User: The target is a DUF192 domain-containing protein from Rhodobacterales, possibly just one domain of it, and the design is a 63-residue minibinder.

Target: MGKRGSTAFIGATFATLGFAGASFAACSQDTVSVRGDFGSAQFTVAVADTIAERSLGLMFVEQMATMQGMLFVYERPQSVSFWMRNTLIPLDLVFVDETGVIRNMSAMAQPLDETPIFGGSDIQFVLEINGGLADRLGLDVGDEMQHISFGADAVWPCAPS

Starting binder: ESEEEEDKKLKEILEEQVKEIKKIPNLNGFEADEDISPEELVEEMMKAYKKHRKPFPVKPFRI

Folding the sequences together gives this model.
């Protein structure tokens, strides 16, 4: 007959121990999380949220750590195009709508290629990461992103209620 | 090379970048009717470059 041990898990003890430091499980400026059928992943990012920072992007960068990237943040949803002018490493471009859902991706954008890449018409965030990483992790359109810069309508909000 | 010479090379590259961005609709989300002058944008991009150097290794301007 069933084990009474199930109730022993009331070691609910675990629930109470979550007070220590758990507040950092929320969001921070330098952390982007993505979740989907693949599971979840976390990137360490520099945020580009001014026209100058976005216009510069990752130009001249020779390498990034595996889980590093840049998050481009726009003031409102809009049409965006990107290029690889003066960009020395291959990148995956991840285009995200105002709710934090991946709408489009361009894999393995090639260094120095000045051909514009159209990302979409309702894009408010773009994540640039090392080329090939999106495929290796299994990121896909429809996956959900989390960052402190996402607004109240985010599908994956930083402070769950 | 000295920092002053590297800054001059960076400035020239960014001046050309700004000219080309304005020719392509929606490039990096840039809108043609933004109020920032090209000169001011280049100066702000140079500041952004120096701010971002620490998180990422970057190539000196010998492109």
């Amino acid at each position: 007959m069933g084990k009474r041990g199930s109730t022993a898990f009331i070691g609910a003890t675990f629930a109470t121990l979550g007070f220590a430091g758990a507040s950092f499980a929320a969001c921070s400026q330098d952390t982007v999380s993505v979740r989907g059928d693949f599971g979840s992943a976390q990137f360490t990012v520099a945020v580009a949220d001014t026209i100058a920072e976005r216009s510069l992007g990752l130009m001249f960068v020779e390498q990034m750590a595996t889980m590093q990237g840049m998050l481009f943040v726009y003031e409102r949803p809009q049409s965006v195009s990107f290029w690889m002018r003066n960009t020395l490493i291959p990148l995956d471009l991840v285009f995200v709508d105002e709710t934090g859902v991946i709408r489009n991706m361009s894999a393995m954008a090639q260094p120095l290629d000045e051909t514009p890449i159209f990302g979409g018409s309702d894009i408010q965030f773009v994540l640039e990461i090392n080329g090939g990483l999106a495929d290796r992790l299994g990121l896909d359109v429809g996956d959900e992103m989390q960052h402190i810069s996402f607004g109240a309508d985010a599908v994956w909000p930083c402070a769950p209620s | 090379e000295s920092e002053e010479e590297e800054d001059k090379k960076l400035k020239e590259i960014l001046e050309e970048q700004v000219k080309e961005i304005k020719k392509i609709p929606n490039l990096n989300g840039f809108e043609a009717d933004e109020d920032i002058s090209p000169e001011e944008l280049v100066e702000e991009m140079m500041k952004a470059y120096k701010k971002h150097r620490k998180p990422f290794p970057v190539k000196p301007f010998r492109i």

What is the site like?

Advisor: It spans the target's helix from Ile51 to Leu56, the following loop around Phe60, and a strand through Ser81 that leads to Trp83. The binder covers it with two helices and the loop after each. All structures and binding effects described here come from computation rather than experiment.

User: Each step builds on the best design so far, the parent. What happens with leucine in place of both Ile21 and Val58 in the binder?

Advisor: Ile21, in the first helix, touches target Ser55, while Val58, in the tail loop, rests against target Phe60 and Val61. Predicted affinity is about the same, so the parent stays. Leu21 additionally reaches target Trp83, but Leu58 has no steady partner, and binder Phe61 leaves target Phe60. Gains and losses may cancel.

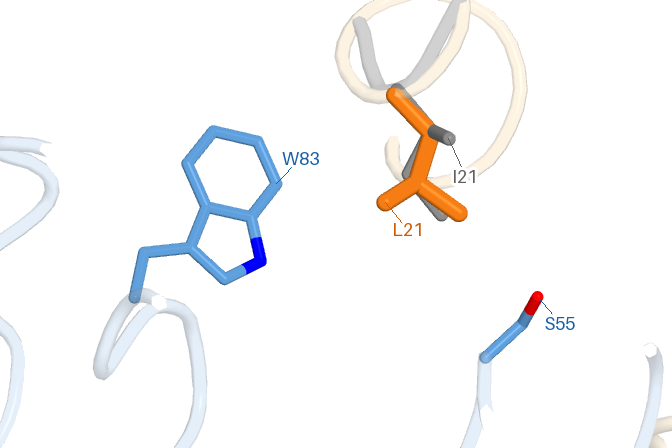
Leucine (orange) in place of binder Ile21 (gray), with target Ser55 and Trp83 (blue). Throughout, dashed lines are the polar contacts of just the one model drawn; some don't hold up in repeat predictions, and the text doesn't count them.

User: And tyrosine in place of Asn28, with valine in place of Ile63?

Advisor: Asn28, in the binder's middle loop, hydrogen-bonds through its backbone to target Tyr74 and Ser81; the terminal Ile63 has no lasting contact. The pair is computed to be neutral and is not kept. Tyr28 retains those bonds, adds one to the target's Trp83 backbone, and lies against target Ser55, Phe72, Phe82 and Trp83. Val63 stays free. Why the added contacts bring no benefit is unclear.

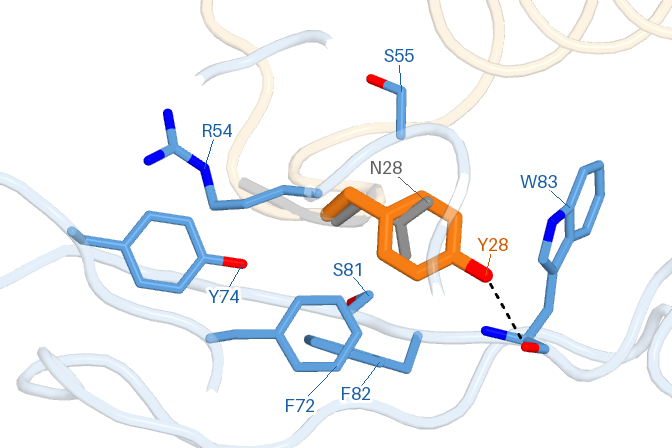
Tyrosine in place of binder Asn28, with target residues including Phe72, Tyr74, Ser81 and Trp83.

User: What about valine in place of Asn26 and methionine in place of Ala48?

Advisor: Asn26, in the middle loop, touches target Ser79 and Val80 and pairs backbones with Ser81. Ala48, in the second helix, meets target Glu53. Predicted affinity is far lower. Val26 keeps only the backbone bond. Met48 still meets Glu53, but binder Lys51 loses its salt bridge to that residue, and binder His52 and Phe56 lose some packing. The longer side chain may displace the helix, though either mutation could be responsible.

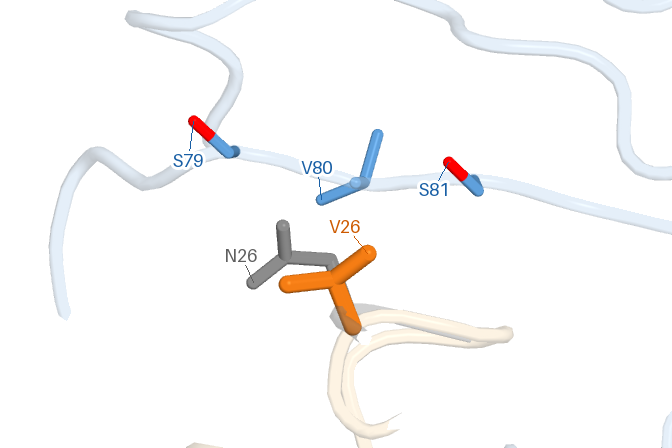
Valine in place of binder Asn26, with target Ser79, Val80 and Ser81.

User: Proline in place of Phe61?

Advisor: This binder tail residue leans on target Phe60. The prediction hardly moves, and the parent stays. Pro61 makes no steady contact, suggesting that the aromatic ring contributes little.

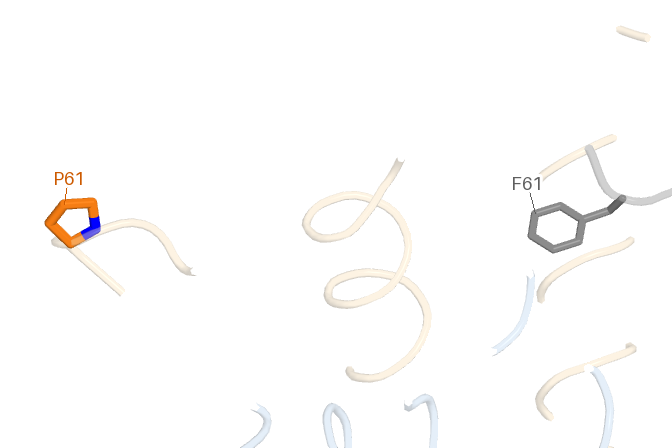
Proline in place of binder Phe61, with the old binder overlaid on the new pose and no target residue near enough to draw.

User: How about aspartate in place of Gly29 and arginine in place of Glu31?

Advisor: Both lie in the middle loop. Gly29 grazes target Tyr74 and the stretch from Gln78 to Ser81, and Glu31 forms a salt bridge with target Arg76. This step is predicted to destabilize the complex. Neither new residue holds a target contact. Reversing the charge removes the attraction to Arg76, and aspartate may fit poorly where glycine sits, but the effects cannot be separated.

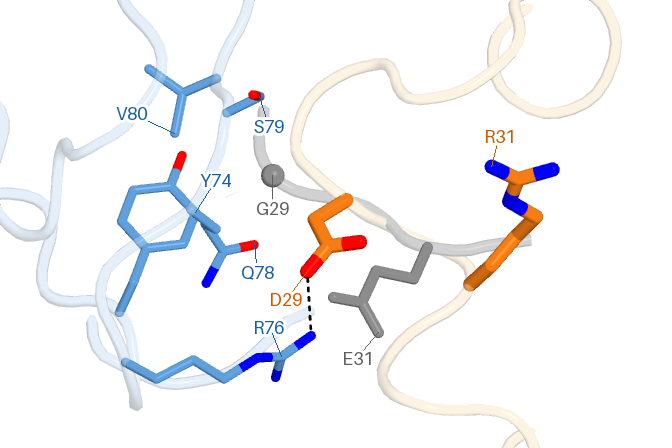
Aspartate and arginine in place of binder Gly29 and Glu31, with target Tyr74, Arg76, Gln78, Ser79 and Val80.

User: Arginine in place of Ile63?

Advisor: The binder's last residue has no stable partner on the target. Predicted affinity is essentially unchanged, so the mutation is dropped. Arginine finds no partner either, probably because this end lies outside the interface.

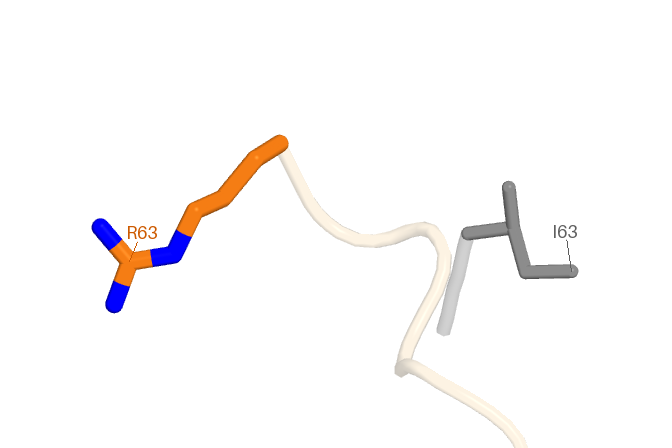
Arginine in place of binder Ile63, with the old binder overlaid on the new pose and no target residue in drawing range.

User: What does glutamate in place of both Ile24 and Lys59 do?

Advisor: Ile24, in the middle loop, sits against target Trp83 and Pro116. Lys59, in the tail, pairs backbones with target Phe60 and touches Glu62 and Leu88. The combination is computed to be unfavorable. Glu24 loses the nonpolar contacts, while Glu59 loses the backbone bond and puts its negative charge near target Glu62. Lost packing and repulsion are both plausible causes.

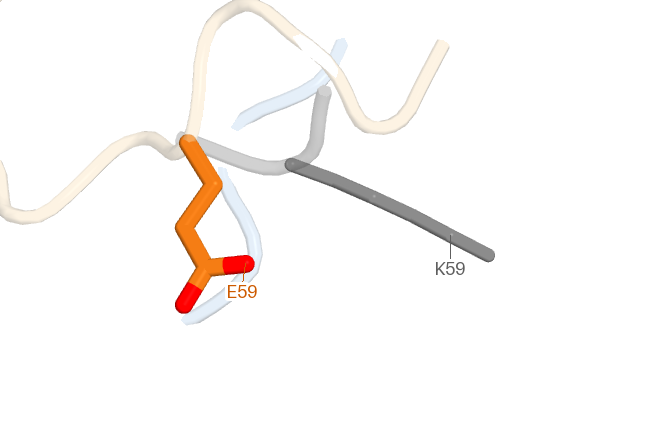
Glutamate in place of binder Lys59, with the old binder overlaid on the new pose and no target residue close enough to show.

User: And isoleucine in place of Leu27, with lysine in place of Pro55?

Advisor: Leu27, in the middle loop, lies along target Ser81, Phe82 and Trp83. Pro55, ending the second helix, only brushes target Gln68. Predicted affinity is higher, and this design becomes the parent. Ile27 keeps the same neighbors, and the Lys55 backbone hydrogen-bonds to Gln68. Binder Glu20 also meets target Arg85, and binder Asn28 bonds to the target's Arg54 backbone. Removing proline may free the backbone to bond, or isoleucine may favor an extended loop; neither is tested alone.

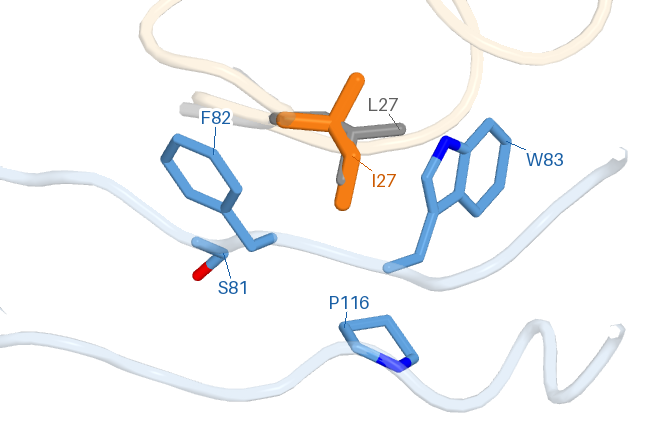
Isoleucine in place of binder Leu27, with target Ser81, Phe82, Trp83 and Pro116.

User: Tyrosine in place of Phe30?

Advisor: Phe30, in the middle loop, covers target Ile51. The mutation is computed to be neutral and is set aside. Tyr30 covers Ile51 too, although binder Glu34 slips off it. The ring seems to serve equally well with or without a hydroxyl.

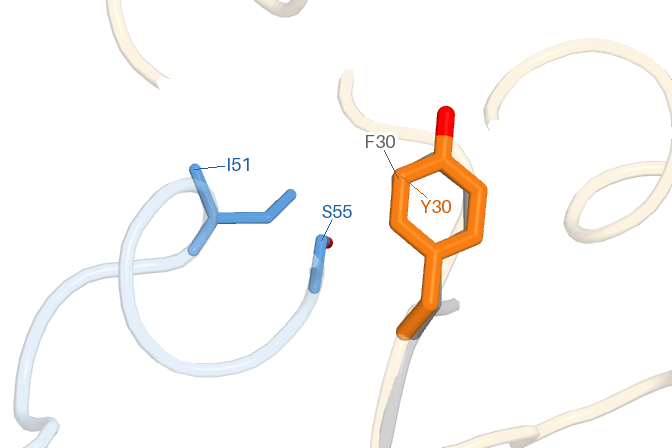
Tyrosine in place of binder Phe30, with target Ile51 and Ser55.

User: What about proline in place of Phe61 on this parent?

Advisor: Binder Phe61 still rests on target Phe60. Predicted affinity stays level, and the parent stands. This time proline keeps that contact, and binder His52 bonds to the target's Gly57 backbone. Again the aromatic ring appears dispensable.

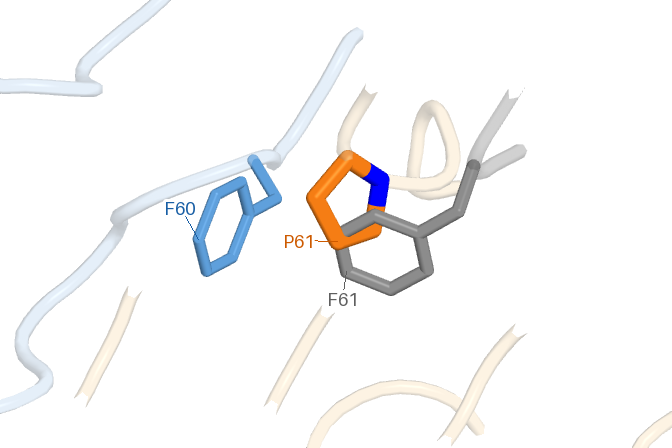
Proline in place of binder Phe61, with target Phe60.

User: Glutamate in place of Ile21, together with phenylalanine in place of Val58?

Advisor: Ile21 touches target Ser55, and Val58 touches target Phe60 and Val61. Little change is predicted, so neither mutation is kept. Glu21 hydrogen-bonds to Ser55 and Phe58 keeps valine's partners. Some packing is gained elsewhere, while binder Asn28 loses its bond to target Arg54. Both positions seem to accommodate quite different side chains, unless their effects offset each other.

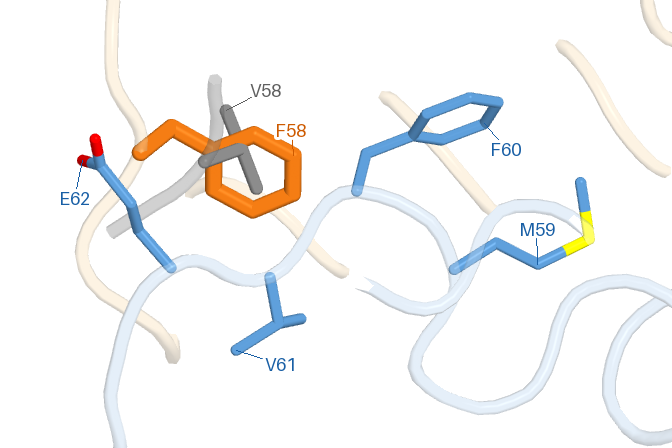
Phenylalanine in place of binder Val58, with target Met59, Phe60, Val61 and Glu62.

User: And leucine in place of Ile21 alone?

Advisor: Isoleucine's partner is again target Ser55. Predicted affinity is much the same, leaving the parent as it is. Leu21 adds target Trp83, and contact with target Phe82 passes from binder Ile27 to Asn28. Simply reaching the tryptophan is apparently not enough.

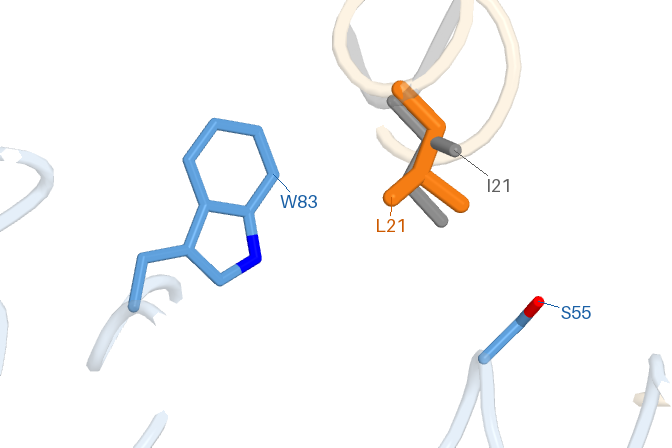
Leucine in place of binder Ile21, with target Ser55 and Trp83.

User: Threonine in place of Ile24?

Advisor: Ile24 contacts target Trp83 and Pro116. This step is computed to make little difference and is not carried forward. The smaller Thr24 holds on to Trp83 alone, which suggests that the Pro116 contact is expendable.

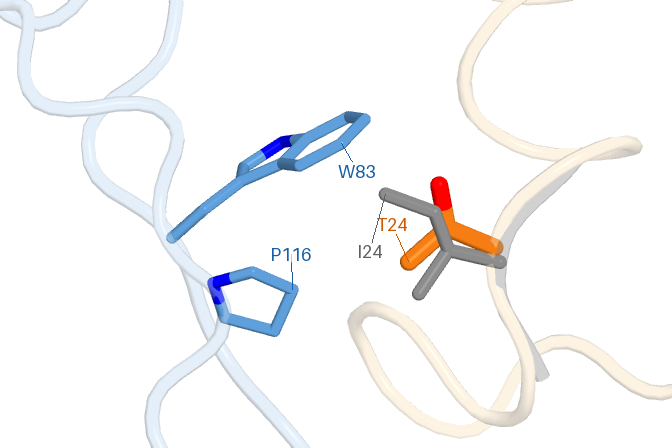
Threonine in place of binder Ile24, with target Trp83 and Pro116.

User: What happens with tyrosine in place of Met45?

Advisor: Met45, in the second helix, nestles against Ala52, Ser55 and Leu56 of the target helix. The mutation is predicted to destabilize the complex greatly. Tyr45 loses Leu56, binder Ile36 and Leu41 come off target Ile51, and binder Asn28 loses its bond to target Tyr74. New contacts around the target strand do not compensate. The rigid, bulky ring probably disturbs how the helices fit together.

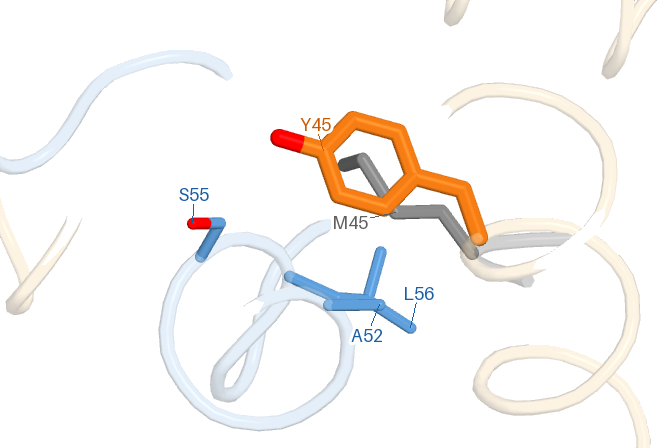
Tyrosine in place of binder Met45, with target Ala52, Ser55 and Leu56.

User: Methionine in place of Ile21?

Advisor: In the parent, Ile21 touches just target Ser55. The mutation is computed to be favorable, giving a new parent. Met21 spans target Ser55 and Trp83. Leucine does so too without a predicted gain, so the contacts alone do not explain this. Perhaps methionine's flexible, sulfur-containing chain settles more comfortably against the indole ring.

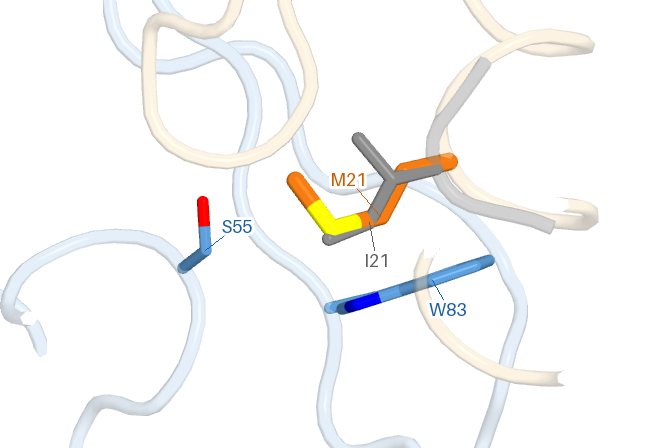
Methionine in place of binder Ile21, with target Ser55 and Trp83.

User: And tyrosine in place of Phe30 on this parent?

Advisor: Binder Phe30 still lies on target Ile51. Predicted affinity is about equal, so phenylalanine stays. Tyr30 makes the same contact, and its hydroxyl appears to find no target partner.

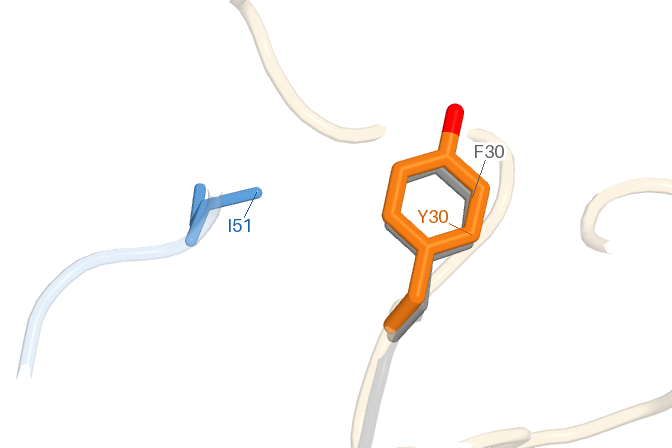
Tyrosine in place of binder Phe30, with target Ile51.

User: Which design is best overall, and what does this target want?

Advisor: The best predicted design has methionine in place of Ile21, isoleucine in place of Leu27 and lysine in place of Pro55.

Final binder: ESEEEEDKKLKEILEEQVKEMKKIPNINGFEADEDISPEELVEEMMKAYKKHRKKFPVKPFRI

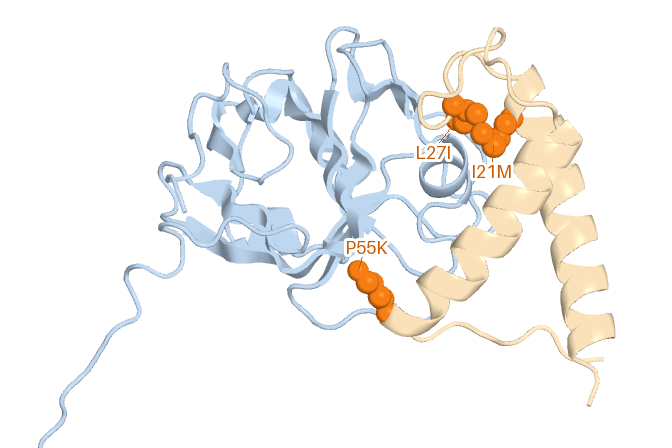
The final complex, with the target pale blue, the binder pale orange and side chains that differ from the start as orange spheres.

The predictions favor nonpolar packing against the target helix, supplied by binder Phe30, Ile36, Leu41 and the flexible Met45. Around target Trp83, they favor methionine at binder position 21, alongside uncharged, branched side chains at 24 and 27. In the model, binder Leu10, Ile13, Leu14 and Tyr49 surround target Phe60, and binder Phe56 fills a neighboring, largely nonpolar patch, though none of these is varied. Backbone hydrogen bonds join binder Asn26 and Asn28 to target Ser81, binder Lys55 to target Gln68, and binder Pro57 and Lys59 to the target loop.

Binder positions 61 and 63 tolerate the substitutions tried, and position 30 accepts either phenylalanine or tyrosine. The predictions argue most directly against tyrosine at binder position 45. From paired mutations only, they also caution against valine at 26 with methionine at 48, aspartate at 29 with arginine at 31, and glutamate at both 24 and 59. Overall, they favor side chains that fit without disturbing neighboring contacts, and charges that complement target Glu53, Glu62 and Arg76.